Q: How does this 77-residue minibinder sit on its target, large ribosomal subunit protein eL31 from Halobacterium salinarum?

Target: SASEFDDRFVTVPLRDVTKVPSHERAGEAMNIIRQHLAKQFAVDEDAVRLDPSINDAVWSEGNNNPPRKLRVHAGSFAEDGETVVEADYEG

Starting design: NPLSLSAEELERIARRYGLSPEKEIGGYSVSVRKAKDAYVVEAEHKKTEESMEYRLYSDEAFVNALEKLAKELAAQQ

Predicted complex (target, then binder):
Amino acid sequence: SASEFDDRFVTVPLRDVTKVPSHERAGEAMNIIRQHLAKQFAVDEDAVRLDPSINDAVWSEGNNNPPRKLRVHAGSFAEDGETVVEADYEG
Amino acid sequence: NPLSLSAEELERIARRYGLSPEKEIGGYSVSVRKAKDAYVVEAEHKKTEESMEYRLYSDEAFVNALEKLAKELAAQQ
């Protein structure tokens, strides 16, 4: 069985978080990650499931200073006839 | 040995699909390399800094991934 092409590491640039007030930046980073993955896998944003490890990575560098980019591991699969994307942070 | 291709062969195959570090397709440039335990395909968007990495564990998976990636990037414009 061959490796699945839909399984990939995606590095998401997060610099646009600086366009919101500092106390909103970690939340905006999470929005940006979700939006990028939804676009990459051609699914609705509500079909993207972010493992808690991504949230931990975004918030662990400070509430007001998320990283400039984050490399996440993401893949898609079918669940109840619909495509779902799951992503986690593995460093 | 499921990883029988050389680094030079990986690049030649990628170029057959129009993928190389000096060209852009859909805004991405693509490089390939041989790691100890996998072939690695990397695509980097020069304007947004977004990047993707695929790790392939056999010759067949590598070729299939390049064909699919080329089609995917072409569809992005």

A: Its third strand pairs with a target strand, through backbone hydrogen bonds from binder S51 to target T11 and from binder E53 to target F9. Its second helix lays K68, L69 and E72 against target F5. Every structure and outcome here is a computed view of the interface, not a laboratory measurement. Each variant is compared with the template, the best design so far, from which it is made.

Q: Could E53Y cost the binder some of its grip on the target?

A: Yes, the predicted grip loosens sharply. Besides pairing with target F9, binder E53 forms a salt bridge with target R71. Tyrosine is bulkier and uncharged, so losing that attraction is a plausible cause, but the variant cannot be placed reliably enough to read its contacts.

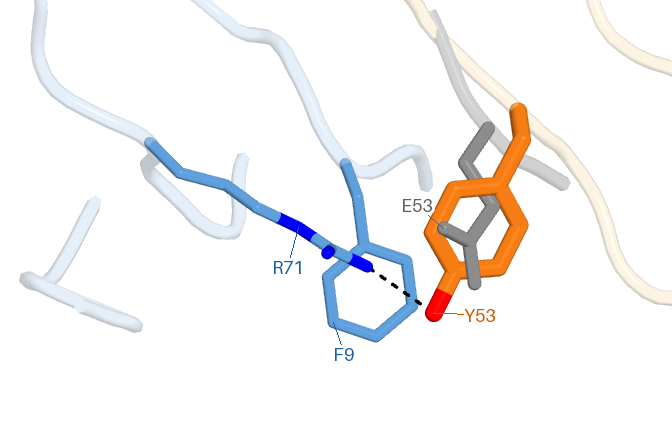
E53Y beside target F9 and R71, with the old side chain gray, the new one orange and target residues blue. In every panel, a dashed line is a polar contact in that particular model; the discussion ignores those that don't recur across predictions.

Q: What is the verdict on Y54F: tighter, looser or the same?

A: Tighter, by prediction, and this becomes the template. On the binder's third strand, either ring rests against target F5 and R8. Removing the hydroxyl gives up a hydrogen bond to R8, and binder Y28 loses its bond to target Q40. Perhaps the site suits a plain hydrophobic ring because the hydroxyl's bond does not repay the cost of shedding water.

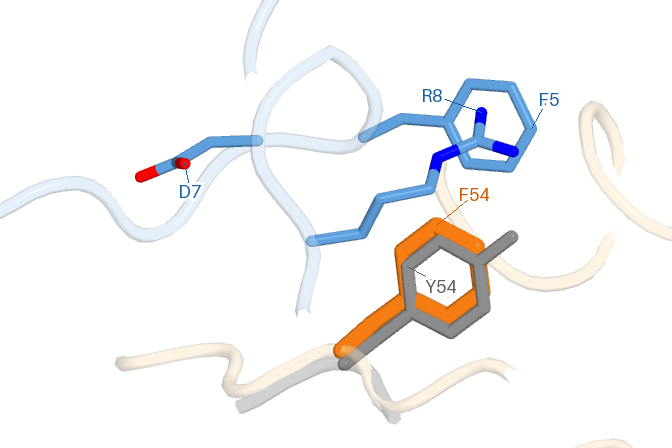
Y54F with target F5, D7 and R8.

Q: Is the A65M variant a weaker or stronger partner for the target?

A: Weaker, the prediction suggests, so alanine stays. In the binder's second helix, A65 only grazes target F5, while methionine lies against target D6. A long, greasy side chain may be poorly matched to that acidic neighbor, and a new hydrogen bond from binder K68 to the backbone of target S3 does not compensate.

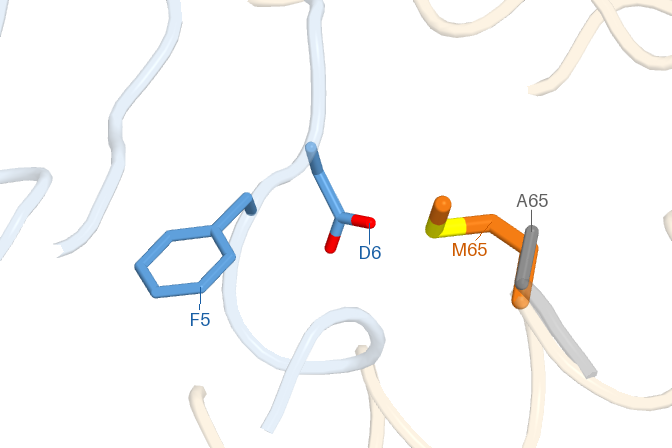
A65M with target F5 and D6.

Q: Does E53S bring about stronger binding than the template's?

A: No, computed binding weakens greatly. Serine keeps the backbone bond to target F9 but loses the salt bridge to target R71, and binder E49 parts from target R15. With tyrosine also faring badly, the likely lesson is that this position needs its negative charge as well as its backbone pairing.

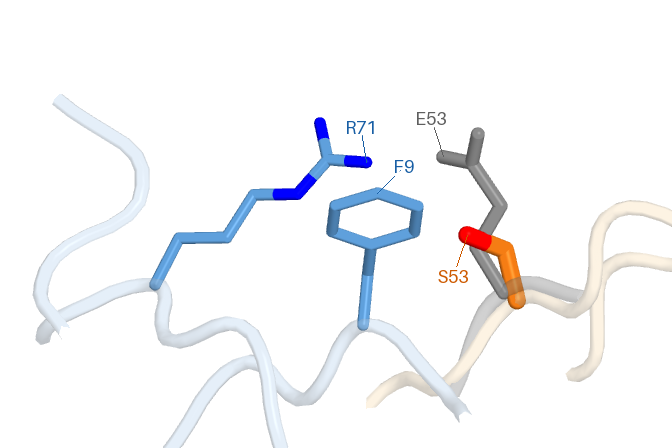
E53S with target F9 and R71.

Q: Is the S51G variant going to bind the target worse?

A: No, it is predicted to bind better, and G51 joins F54 in the template. The backbone bond to target T11 survives, while the side-chain bond to it goes. Binder E53 now leans on target F9, although binder E50 loses its hydrogen bond to target Q40. Removing the side chain may let the paired strands settle together more comfortably.

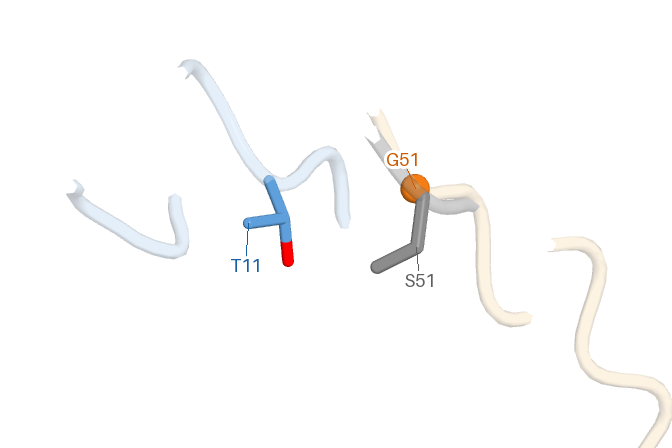
S51G with target T11.

Q: Would E72M bind the target better or worse than the template?

A: Worse, as modelled. Binder E72 reaches from the second helix to form a salt bridge with target R8, which methionine trades for nonpolar contact with target F5. The charge pair seems to be worth more, even though binder E50 gains a hydrogen bond to target H36.

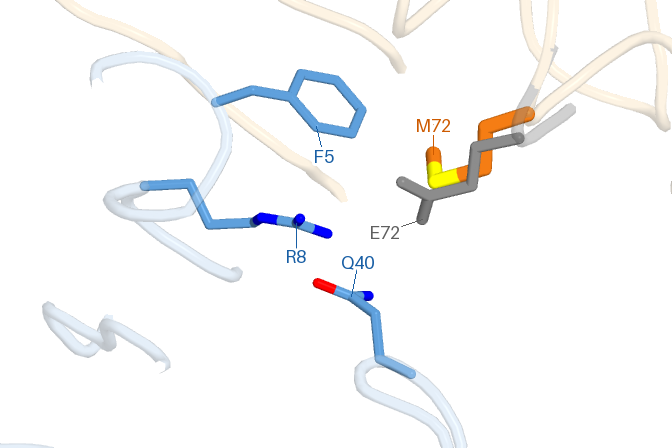
E72M with target F5, R8 and Q40.

Q: Could T48D/E53Y/Y57R cost the binder some grip?

A: Yes, a great deal of its predicted grip. In the template, loop residues T48 and Y57 just brush target P13 and E4, respectively, while E53 holds target F9 and R71. No dependable arrangement emerges for the variant. E53Y is the natural suspect, given its effect alone, but the loop mutations cannot be judged separately.

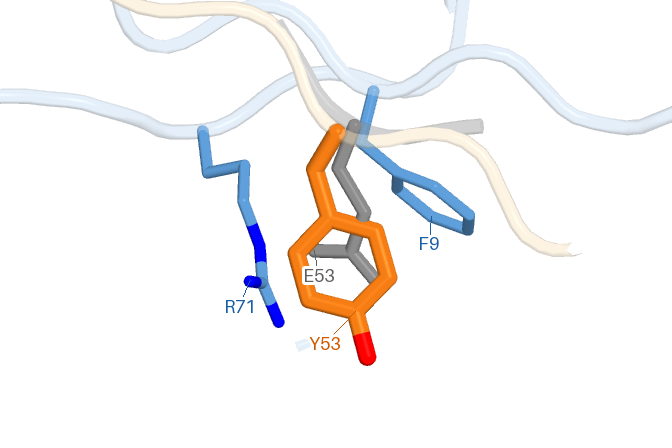
The E53Y mutation of this variant, with target F9 and R71.

Q: And the verdict on K68I: tighter, looser or unchanged?

A: Far looser in the prediction. Isoleucine still meets target F5, as lysine does, but binder L69 loses contact with that ring and binder E72 loses its salt bridge to target R8. A stiff, branched side chain here may disturb how the whole helix sits.

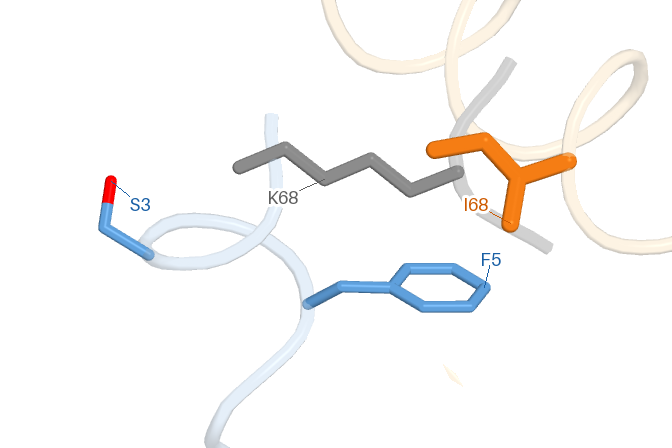
K68I with target S3 and F5.

Q: Does F54Y make a weaker or stronger partner?

A: A much weaker one, it appears from the modelling. The ring stays against target F5 and R8 and the hydrogen bond to R8 returns, but binder E53 no longer leans on target F9. Phenylalanine thus beats tyrosine with either serine or glycine at binder position 51, a reminder that an added hydrogen bond need not help.

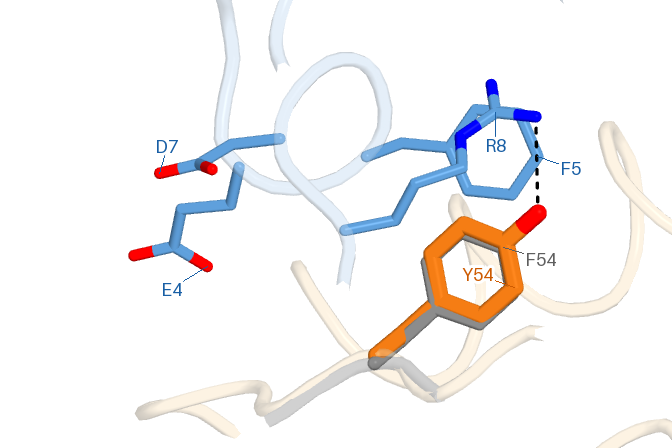
F54Y with target E4, F5, D7 and R8.

Q: Does L56R strengthen binding relative to the template?

A: No, expected binding roughly matches it, and leucine stays. On the third strand, L56 rests against target E4, whereas arginine hydrogen-bonds to the backbone of target D7. The binder shifts, drawing its F54, K68 and L69 off target F5. Target D6 gains a salt bridge with binder K68 but also sits near the like-charged binder E72. These gains and losses may cancel.

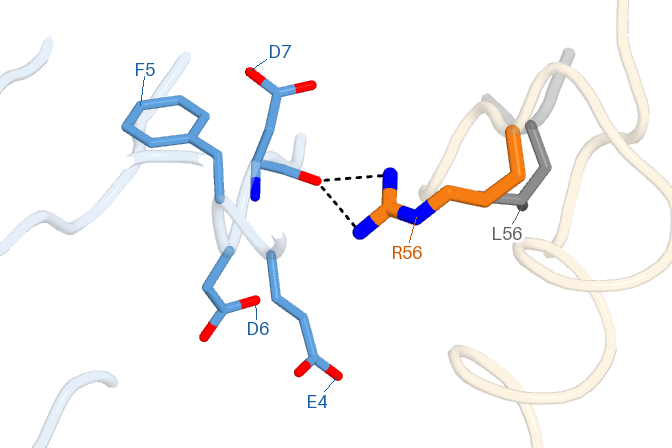
L56R with target E4, F5, D6 and D7.

Q: Is L69F going to bind worse?

A: No, about equally by prediction, so the template is unchanged. Helix residue L69 touches target F5, but phenylalanine finds no lasting target contact, and binder F54 and K68 also come away from F5. The contacts do not explain why this costs so little.

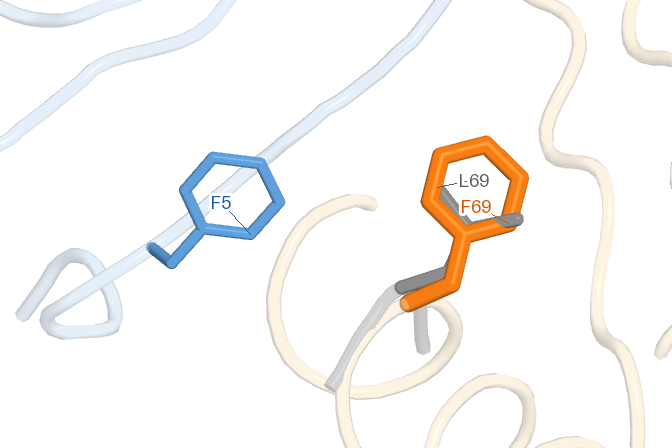
L69F with target F5.

Q: Would K68N bind better or worse than the template?

A: Neither: computed binding is about the same, and lysine is retained. Asparagine keeps the contact with target F5, adds target S3 and E4, and hydrogen-bonds to E4. Set beside isoleucine, this suggests that the helix position is more comfortable with a polar side chain, though shape could matter too.

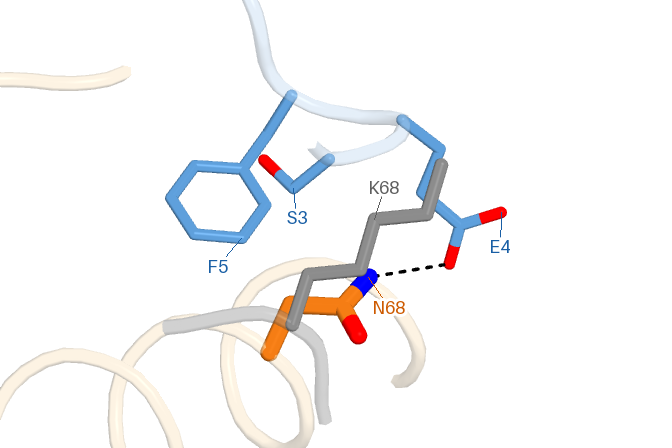
K68N with target S3, E4 and F5.

Q: Could R55Q/Y57K/A65V loosen the binder's grip?

A: No, the predicted grip tightens, and all three mutations enter the template. On the strand, Q55 settles against target F9, which arginine only skims, while binder E53 stops leaning on that ring. In the loop, K57 gives up tyrosine's faint contact with target E4. In the helix, V65 fits against target E4 and F5, and binder A61 also meets E4. Valine may fill space that alanine leaves empty and methionine overshoots, but no mutation can be credited alone.

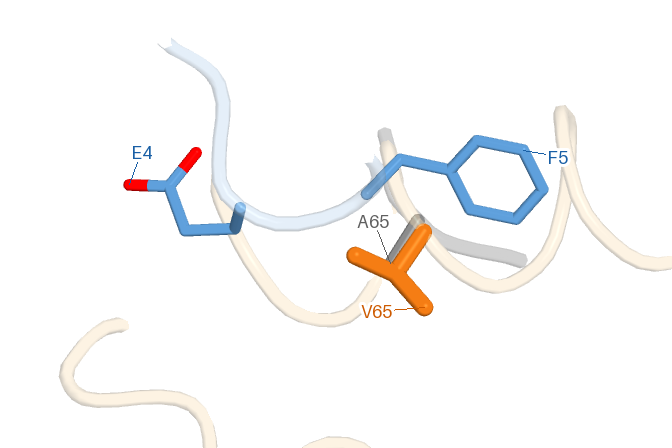
The A65V mutation of this variant, with target E4 and F5.

Q: How does G51T come out: tighter, looser or the same?

A: Looser, as predicted. Threonine keeps the backbone bond to target T11 and adds a side-chain bond, and binder E50 regains its bond to target Q40. However, binder E49 loses a salt bridge to target R68, and binder E50 and M52 lose packing against target P13 and Q40, respectively. As with serine, a side chain here may hinder the strand's fit.

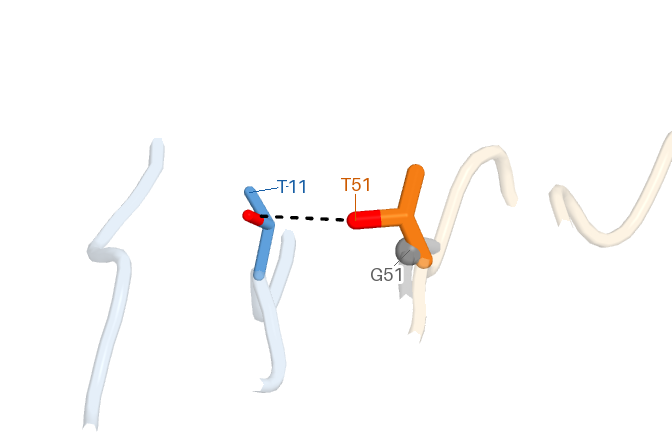
G51T with target T11.

Q: Is E49K/E50V/G51Y a weaker or stronger partner?

A: Weaker, going by the prediction. Along the binder strand, K49 reverses the charge that pairs with target R68, and V50 keeps contact with target H36 but not P13. Y51 retains the backbone bond and lies against target T11. Further along, binder M52, F54 and L56 slip off target R8, F5 and E4, respectively. Charge reversal and added bulk are both plausible causes, but their effects cannot be separated.

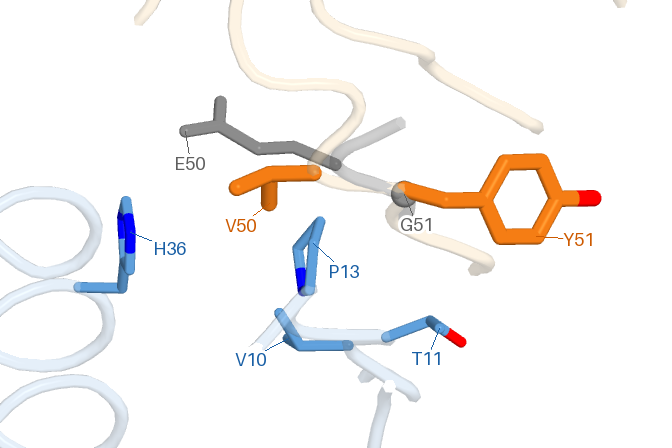
The E50V/G51Y mutations of this variant, with target V10, T11, P13 and H36.

Q: Which design is best overall?

A: The one carrying S51G/Y54F/R55Q/Y57K/A65V. It is predicted to bind far better than the starting design, with a confidently modelled interface.

Final design: NPLSLSAEELERIARRYGLSPEKEIGGYSVSVRKAKDAYVVEAEHKKTEEGMEFQLKSDEAFVNVLEKLAKELAAQQ

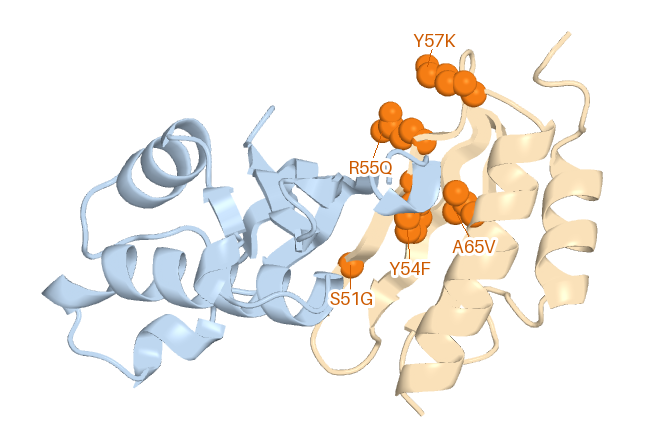
The final complex, with the target pale blue, the binder pale orange and side chains that differ from the start as orange spheres.

Q: What does this target want from a binder?

A: The predictions favor a strand that pairs with target F9 and T11, alongside a helix that covers target F5. Acidic binder residues meet the target's arginines: E53 with R71 above all, E72 with R8 and, less certainly, E49 with R68.

On the binder strand, they favor glycine at 51 and phenylalanine at 54, with M52, Q55 and L56 adding contact. On the helix, they accept lysine or asparagine at 68 and favor compact valine at 65, though only as seen together with Q55 and K57.

They argue against removing the binder's charge at 53 or 72, adding a side chain at 51, restoring the hydroxyl at 54, or placing methionine at 65 or isoleucine at 68. Keeping the strand and helix well seated appears to matter more than collecting extra hydrogen bonds.